Interviewer: What chemical problem does this site pose?

Designer: The target, a SWIM-type domain-containing protein from Sulfolobaceae, presents a strand with backbone groups available for hydrogen bonding, flanked by acidic, basic and hydrophobic side chains. A nanobody has to accommodate all of them at close quarters.

Interviewer: The target sequence is: MSSNQTNRLLLKARRVVKEGRFVSLTLNDALFRIFIYIGRNNDYILNLNFCSCSFYIFNVVLRGKYDFCYHVLGLKYALEKDQITKIELYADDFKEILTEIYAYGKSLKLRRILNKVES

The starting nanobody, numbered sequentially along its chain, is: EVQLVESGGGVVQPGGSLRLSCAASGFTISESPMYWYRQAAGIERELIAAIYPGGSIEYVDSVKGRFTISRDNSENTMYLQMNSLRAEDTGLYYCARGRRITIGGKTRPLPDSWGQGTLVTVSS

Co-folded model of the target and the binder:
């Protein structure tokens, strides 16, 4: 991965952290926890070693041209700066949210929960 | 259908005790954040106690040491034991179910289900 490629990812990662796009979904006082990146049109399930986005699948896993996507790098920064929205959910929420992301690429349920925060 | 039913309110003298119950149906009480709120006349509802799925418990300062929140998972019921009651504890007591959210280290509840309330009157 070139230094030019790394610099582009770093700039995007810092921007999306400032936009507040990283969510931690938790159950039972964080006995179970996953991270979600809230994109404009898609939501991605991720951790520090994986992202469900197409960039990660094609450019990191299949082609091997990149070491990570900007979502993974952004998650690292969001964790370091404590800029993650943490939501303690109901047990049923995890199934519904993950099912919506898998089936439709984003969760309207998650977005409705996040919109109630702004009210 | 989520339903919450409070009971156990009544009239009690200062220094007395009451135990409130919140019977839940339509969900498993141990798998959701659960809350007690109270509302004095002319004042907004205030959170007074919370119990979380992992068993952690929170109280506001005004009730610490006097009130105890608990739950009985086999009965799907939450309780509030209120001791050393004072006149300022008078109000309508609600149980609530809700998610919670933490942003920048600040945590707040997002209640979405409420009971009808049970009245507690502390008077001589």
């Amino acid at each position: 991965m070139s230094s030019n490629q790394t610099n582009r990812l770093l700039l995007k990662a810092r921007r999306v952290v400032k936009e507040g796009r990283f969510v931690s979904l938790t159950l039972n006082d964080a006995l179970f926890r996953i991270f979600i990146y809230i994109g404009r049109n898609n939501d991605y399930i991720l951790n520090l070693n994986f992202c469900s986005c197409s960039f990660y699948i094609f450019n990191v896993v299949l082609r091997g041209k990149y070491d990570f996507c900007y979502h993974v790098l952004g998650l690292k920064y969001a964790l370091e700066k404590d800029q993650i929205t943490k939501i303690e959910l109901y047990a049923d929420d995890f199934k519904e949210i993950l099912t919506e992301i898998y089936a439709y690429g984003k969760s309207l349920k998650l977005r409705r929960i996040l919109n109630k925060v702004e009210s | 259908e989520v339903q919450l039913v409070e009971s156990g309110g009544g009239v009690v003298q200062p220094g007395g005790s009451l135990r409130l119950s919140c019977a839940a149906s339509g969900f498993t009480i141990s798998e959701s954040p659960m809350y007690w709120y109270r509302q004095a006349a002319g004042i907004e509802r205030e959170l007074i106690a919370a119990i979380y799925p992992g068993g952690s418990i929170e109280y506001v300062d005004s009730v610490k040491g006097r009130f105890t929140i608990s739950r009985d998972n086999s009965e799907n019921t939450m309780y509030l034991q209120m001791n050393s009651l004072r006149a300022e504890d008078t109000g309508l007591y609600y149980c609530a179910r809700g998610r919670r959210i933490t942003i920048g280290g600040k945590t707040r509840p997002l209640p979405d289900s409420w009971g009808q309330g049970t009245l507690v009157t502390v008077s001589s």

How certain is what follows?

Designer: Every structure and outcome here is a computed prediction, untested by measurement.

Interviewer: Take Ser32→Phe/Gly54→Tyr. In CDR1, Ser32 rests against target Tyr90; in CDR2, the Gly54 backbone hydrogen-bonds to target Asp29. Is the mutant predicted to be affinity-enhancing, affinity-reducing or neutral?

Designer: Strongly affinity-reducing, by prediction. No reliable bound arrangement emerges. The rings may be too bulky, though neither change can be blamed individually.

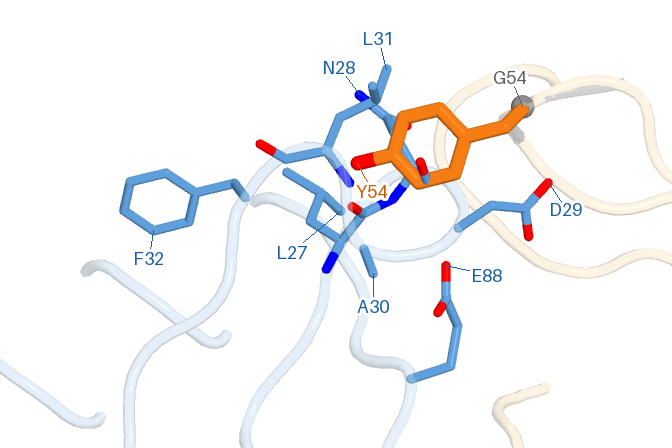
Gly54→Tyr laid onto the earlier design's pose near target Asn28, Asp29 and Glu88, with the old side chain gray, the new orange and target residues blue. In every panel, a dashed line is a polar contact in that particular model; the description keeps to bonds found in a majority of the models.

Interviewer: In CDR3, Arg100 forms a salt bridge with target Asp29 and pairs backbones with target Glu88. Is Arg100→Phe expected to bind more tightly?

Designer: No, predicted binding is essentially unchanged. Phenylalanine loses the salt bridge but keeps the backbone pairing and packing with Glu88, which may suffice in this setting. Arginine stays.

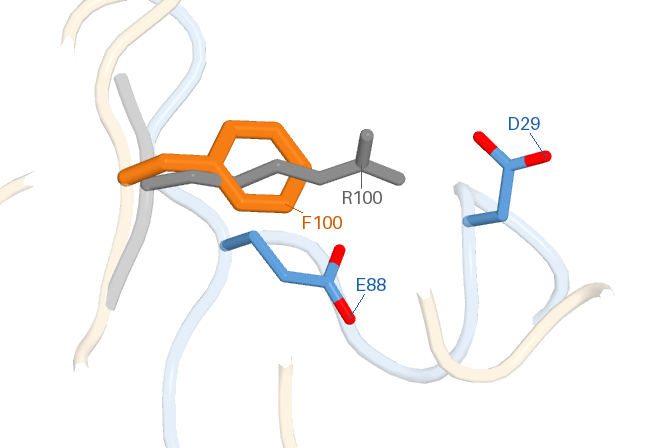
Arg100→Phe beside target Asp29 and Glu88.

Interviewer: Binder Arg99 lies against target Leu89, Tyr90 and Ile113 and pairs with target Asp93, close to the target's like-charged Lys109 and Lys116. Is modelled binding worse after Arg99→Ile?

Designer: Yes, it is predicted to bind worse. Isoleucine keeps the packing but loses the salt bridge and a backbone hydrogen bond to Tyr90. Those losses probably outweigh any relief from repulsion.

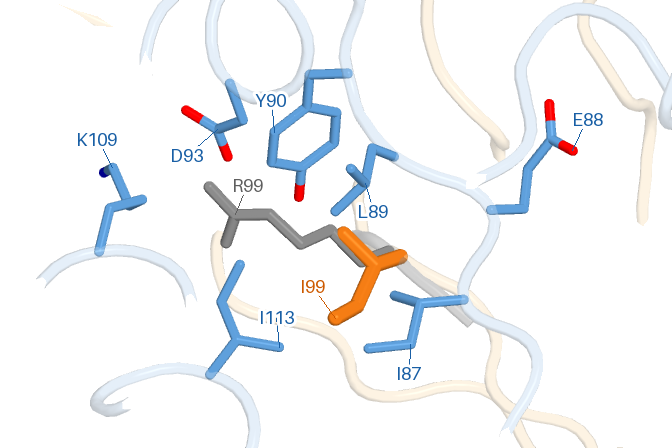
Arg99→Ile among target Leu89, Tyr90, Asp93 and Ile113.

Interviewer: How would you classify Glu31→Trp/Gly98→Ile? Glu31 in CDR1 grazes target Leu27, and the backbone of Gly98 in CDR3 hydrogen-bonds to target Tyr90.

Designer: Affinity-reducing in the model. Trp31 only brushes target Ala91, Ile98 hardly meets Tyr90, and binder residues 98 and 99 lose their backbone bonds to that tyrosine, although Arg97 gains one. The added bulk may shift the loop.

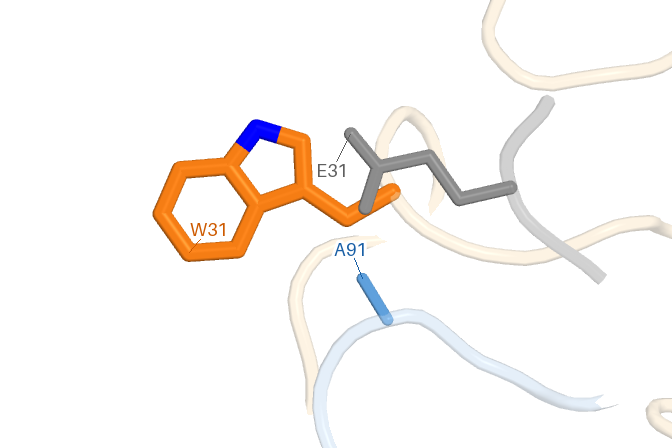
Glu31→Trp beside target Ala91.

Interviewer: Arg99→Gly removes the side chain that reaches target Asp93 and Ile113. Is computed binding tighter than the working design's?

Designer: No, it is predicted to be weaker. Glycine merely skims target Glu88 and Leu89, and binder Gly98 loses its bond to target Tyr90. This position seems to need both packing and a polar partner for Asp93.

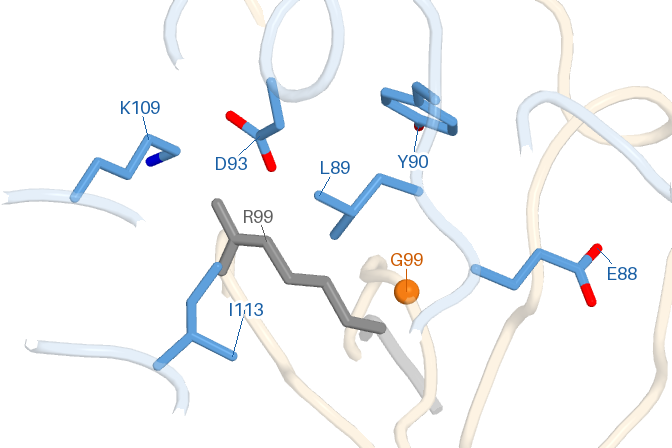
Arg99→Gly near target Leu89, Tyr90, Asp93 and Ile113.

Interviewer: Binder Gly98 bonds to target Tyr90, while Ile103, farther along CDR3, touches target Thr85. Is Gly98→Tyr/Ile103→Leu expected to bind worse?

Designer: Yes, far worse in the prediction, with no dependable placement on the target. I suspect crowding at position 98, but this pair doesn't separate the changes.

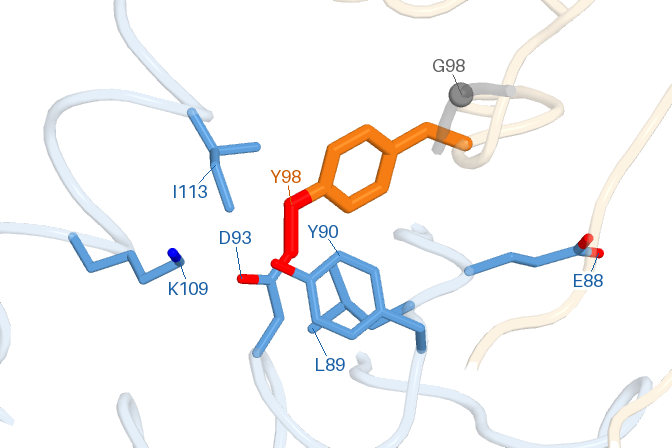
Gly98→Tyr near target Glu88, Leu89, Tyr90 and Asp93.

Interviewer: How does Gly98→Ile alone classify, at that same contact with target Tyr90?

Designer: As sharply reducing predicted affinity. Again no convincing complex forms, suggesting that glycine's small size or backbone freedom matters. The contacts don't explain why the loss is milder alongside Glu31→Trp.

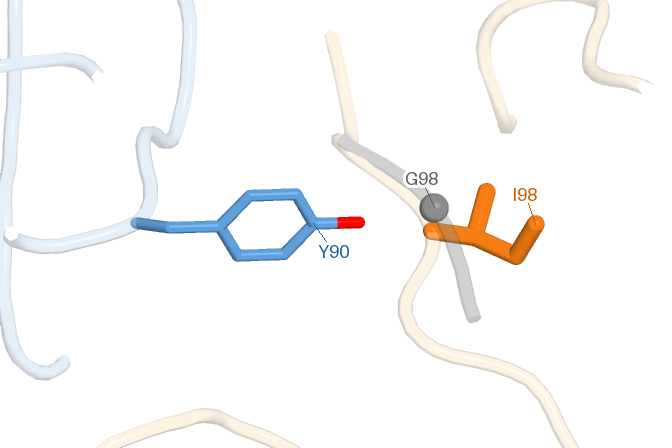
Gly98→Ile beside target Tyr90.

Interviewer: Lys106 in CDR3 has no lasting contact with the target. Does Lys106→Arg tighten modelled binding?

Designer: No, predicted binding is about the same. Arginine finds no steady partner either, plausibly why it matters little. The starting sequence remains the working design.

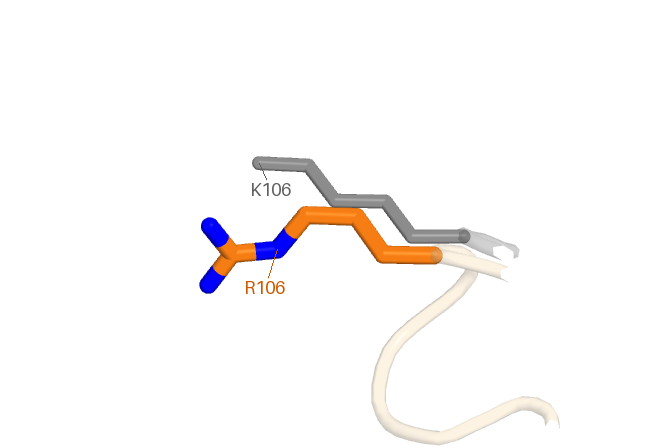
Lys106→Arg, with no target residue near enough to draw.

Interviewer: Consider Gly54→Ser/Ile101→Val. Gly54 bonds through its backbone to target Asp29, and Ile101 in CDR3 sits against target Thr85, Ile87 and Val117. Is predicted binding worse?

Designer: No, it is expected to bind better, and this becomes the working design. Ser54 both hydrogen-bonds to Asp29 and presses against it, while Val101 keeps only Val117. Serine's small polar side chain may suit the carboxylate, but either change could contribute.

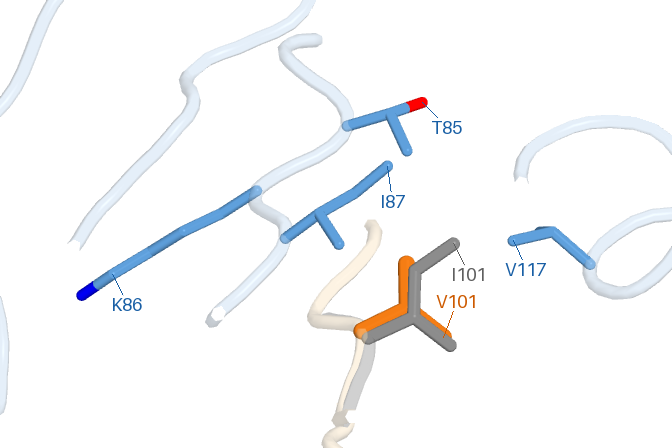
Ile101→Val near target Thr85, Lys86, Ile87 and Val117.

Interviewer: Classify Pro33→Gln/Glu58→Asp. Pro33 in CDR1 touches target Tyr90; Glu58 in CDR2 has no stable target contact.

Designer: Affinity-enhancing, as computed, and both changes carry forward. Gln33 lies against target Glu88, while Asp58 still lacks a partner. A longer, polar side chain may fit the strand better, although its effect isn't isolated.

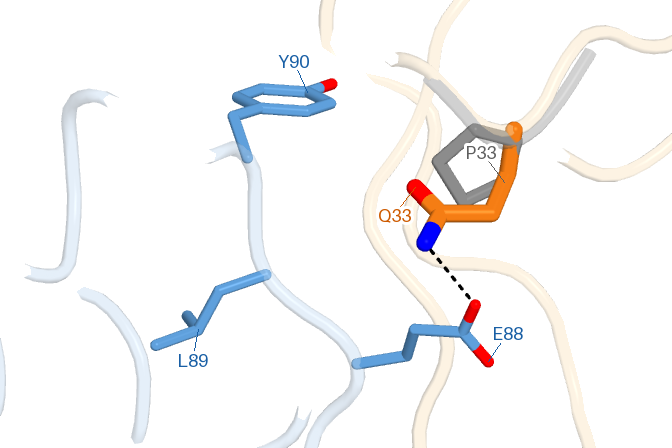
Pro33→Gln beside target Glu88, Leu89 and Tyr90.

Interviewer: Arg99→Tyr replaces the arginine that pairs with target Asp93 near the target lysines. Is this mutant predicted to bind more tightly?

Designer: Yes, modelled binding is tighter, and Tyr99 joins the working design. It nestles against target Ile87, Leu89, Tyr90, Asp93 and Ile113 and hydrogen-bonds to Asp93. Binder Leu110 also gains contact with target Lys116. Unlike isoleucine or glycine, tyrosine apparently supplies both packing and a polar bond, without arginine's repulsion.

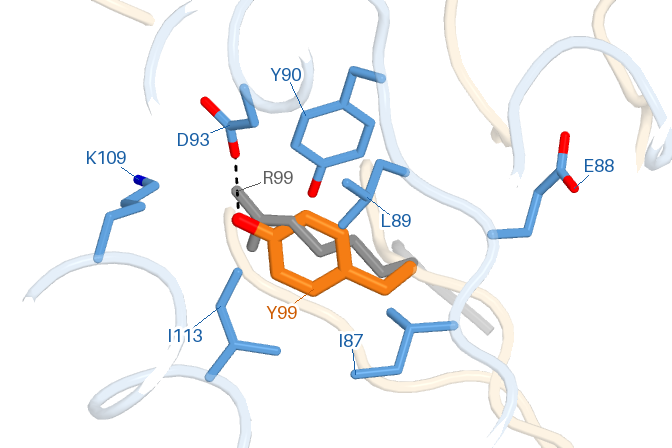
Arg99→Tyr among target Ile87, Leu89, Tyr90, Asp93 and Ile113.

Interviewer: Binder Arg100 still bridges to target Asp29 and lies along target Glu88. Does Arg100→His worsen expected binding?

Designer: Yes, predicted binding is far worse. Histidine keeps the Glu88 contacts but loses the salt bridge. Phenylalanine loses it too, without penalty in the starting design, so that alone is no explanation. Histidine itself or the changed surroundings may matter.

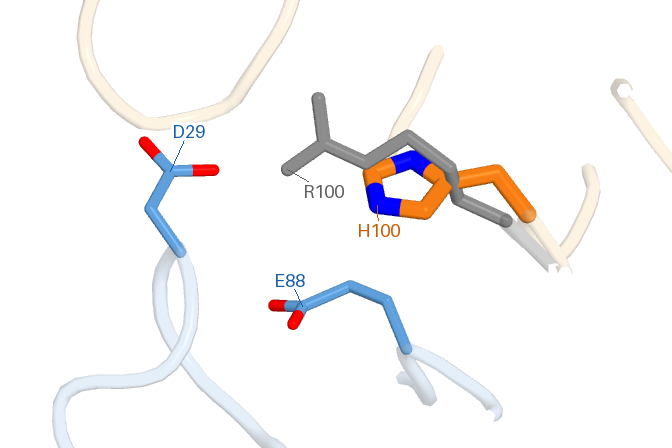
Arg100→His beside target Asp29 and Glu88.

Interviewer: Where does Tyr99→Arg/Arg108→Lys fall? Tyr99 spans target Ile87, Leu89 and Asp93, and Arg108 in CDR3 hydrogen-bonds to the backbone of target Val117.

Designer: Strongly affinity-reducing in the prediction. Arg99 regains its salt bridge but lacks the Ile87 and Leu89 packing and again approaches the target lysines. Lys108 bonds to the backbones of target Val117 and Ser119. Losing tyrosine probably hurts, though Lys108 may share responsibility.

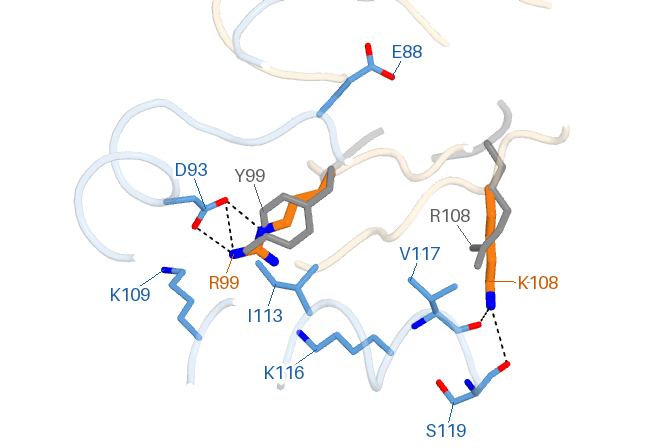
Tyr99→Arg/Arg108→Lys near target Asp93, Lys109, Lys116, Val117 and Ser119.

Interviewer: In CDR3, Val101 touches target Val117 and Gly104 grazes target Asp82. Is Val101→Tyr/Gly104→Tyr modelled to bind more tightly?

Designer: No, predicted binding is weaker. Tyr101 contacts target Val117 and Glu118, bonding to the latter's backbone, while Tyr104 skims target Asp82 and Gln83. But binder Arg108 and Leu110 lose their hold on Val117, and Tyr99 leaves target Ile87. The rings may displace their neighbours.

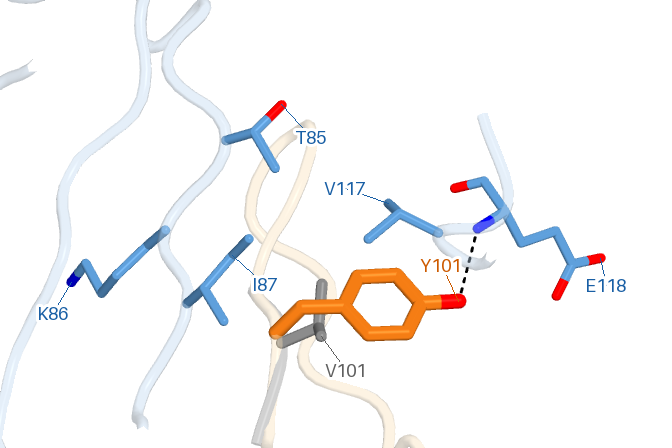
Val101→Tyr near target Ile87, Val117 and Glu118.

Interviewer: Binder Gln33 hydrogen-bonds to the backbone of target Glu88, and Val101 meets target Val117. Is computed binding worse after Gln33→His/Val101→Ile?

Designer: Yes, it is predicted to bind worse. His33 bonds to the Glu88 side chain instead, and Ile101 adds contact with target Ile87. Binder Arg100 switches its salt bridge from target Asp29 to Glu88. That rearrangement may be costly, but neither change is isolated.

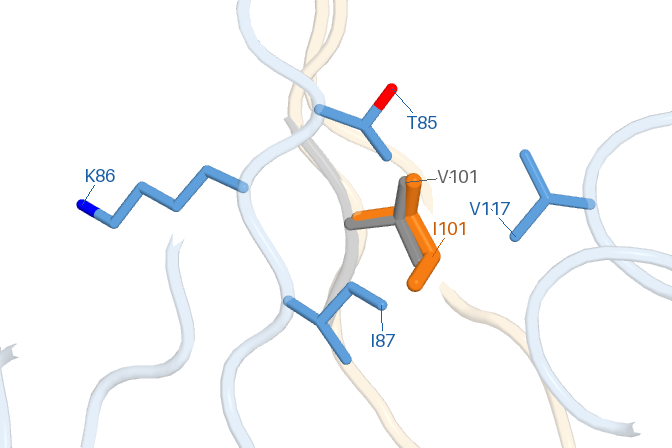
Val101→Ile near target Thr85, Lys86, Ile87 and Val117.

Interviewer: Which design comes out best overall?

Designer: The one carrying Pro33→Gln/Gly54→Ser/Glu58→Asp/Arg99→Tyr/Ile101→Val. It is predicted to bind far better than the start, with a confidently modelled interface.

Its sequence is: EVQLVESGGGVVQPGGSLRLSCAASGFTISESQMYWYRQAAGIERELIAAIYPSGSIDYVDSVKGRFTISRDNSENTMYLQMNSLRAEDTGLYYCARGYRVTIGGKTRPLPDSWGQGTLVTVSS

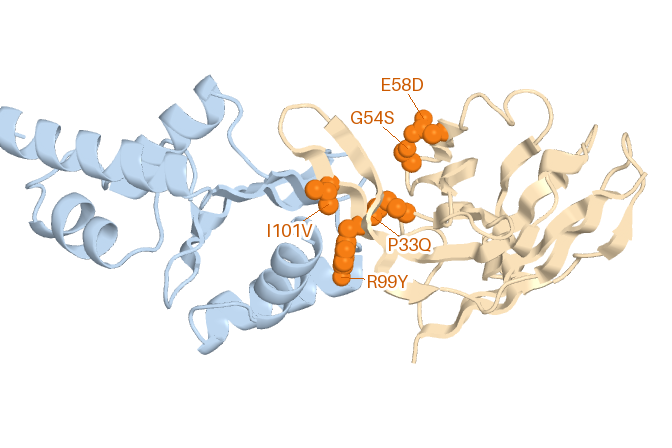
The whole final complex, target pale blue and binder pale orange, with side chains that differ from the start as orange spheres.

Interviewer: What does this target want from a binder?

Designer: The predictions favor a CDR3 that follows the target strand, with binder Arg100 and Thr102 pairing backbones with target Glu88 and Lys86. Binder Ser32, Arg97, Gly98 and Asp112 surround target Tyr90, while Val101, Arg108 and Leu110 hold target Val117.

The clearest preferences are glycine at binder position 98 and, at 99, an uncharged ring that can hydrogen-bond to target Asp93. Polar Gln33, small polar Ser54 and compact hydrophobic Val101 are favored too, though only on evidence from paired changes. Arginine is the safest choice at 100.

The predictions argue against bulk at 98, a side chain at 99 that cannot bond to Asp93, histidine at 100, and paired aromatic rings at 32 and 54 or at 101 and 104.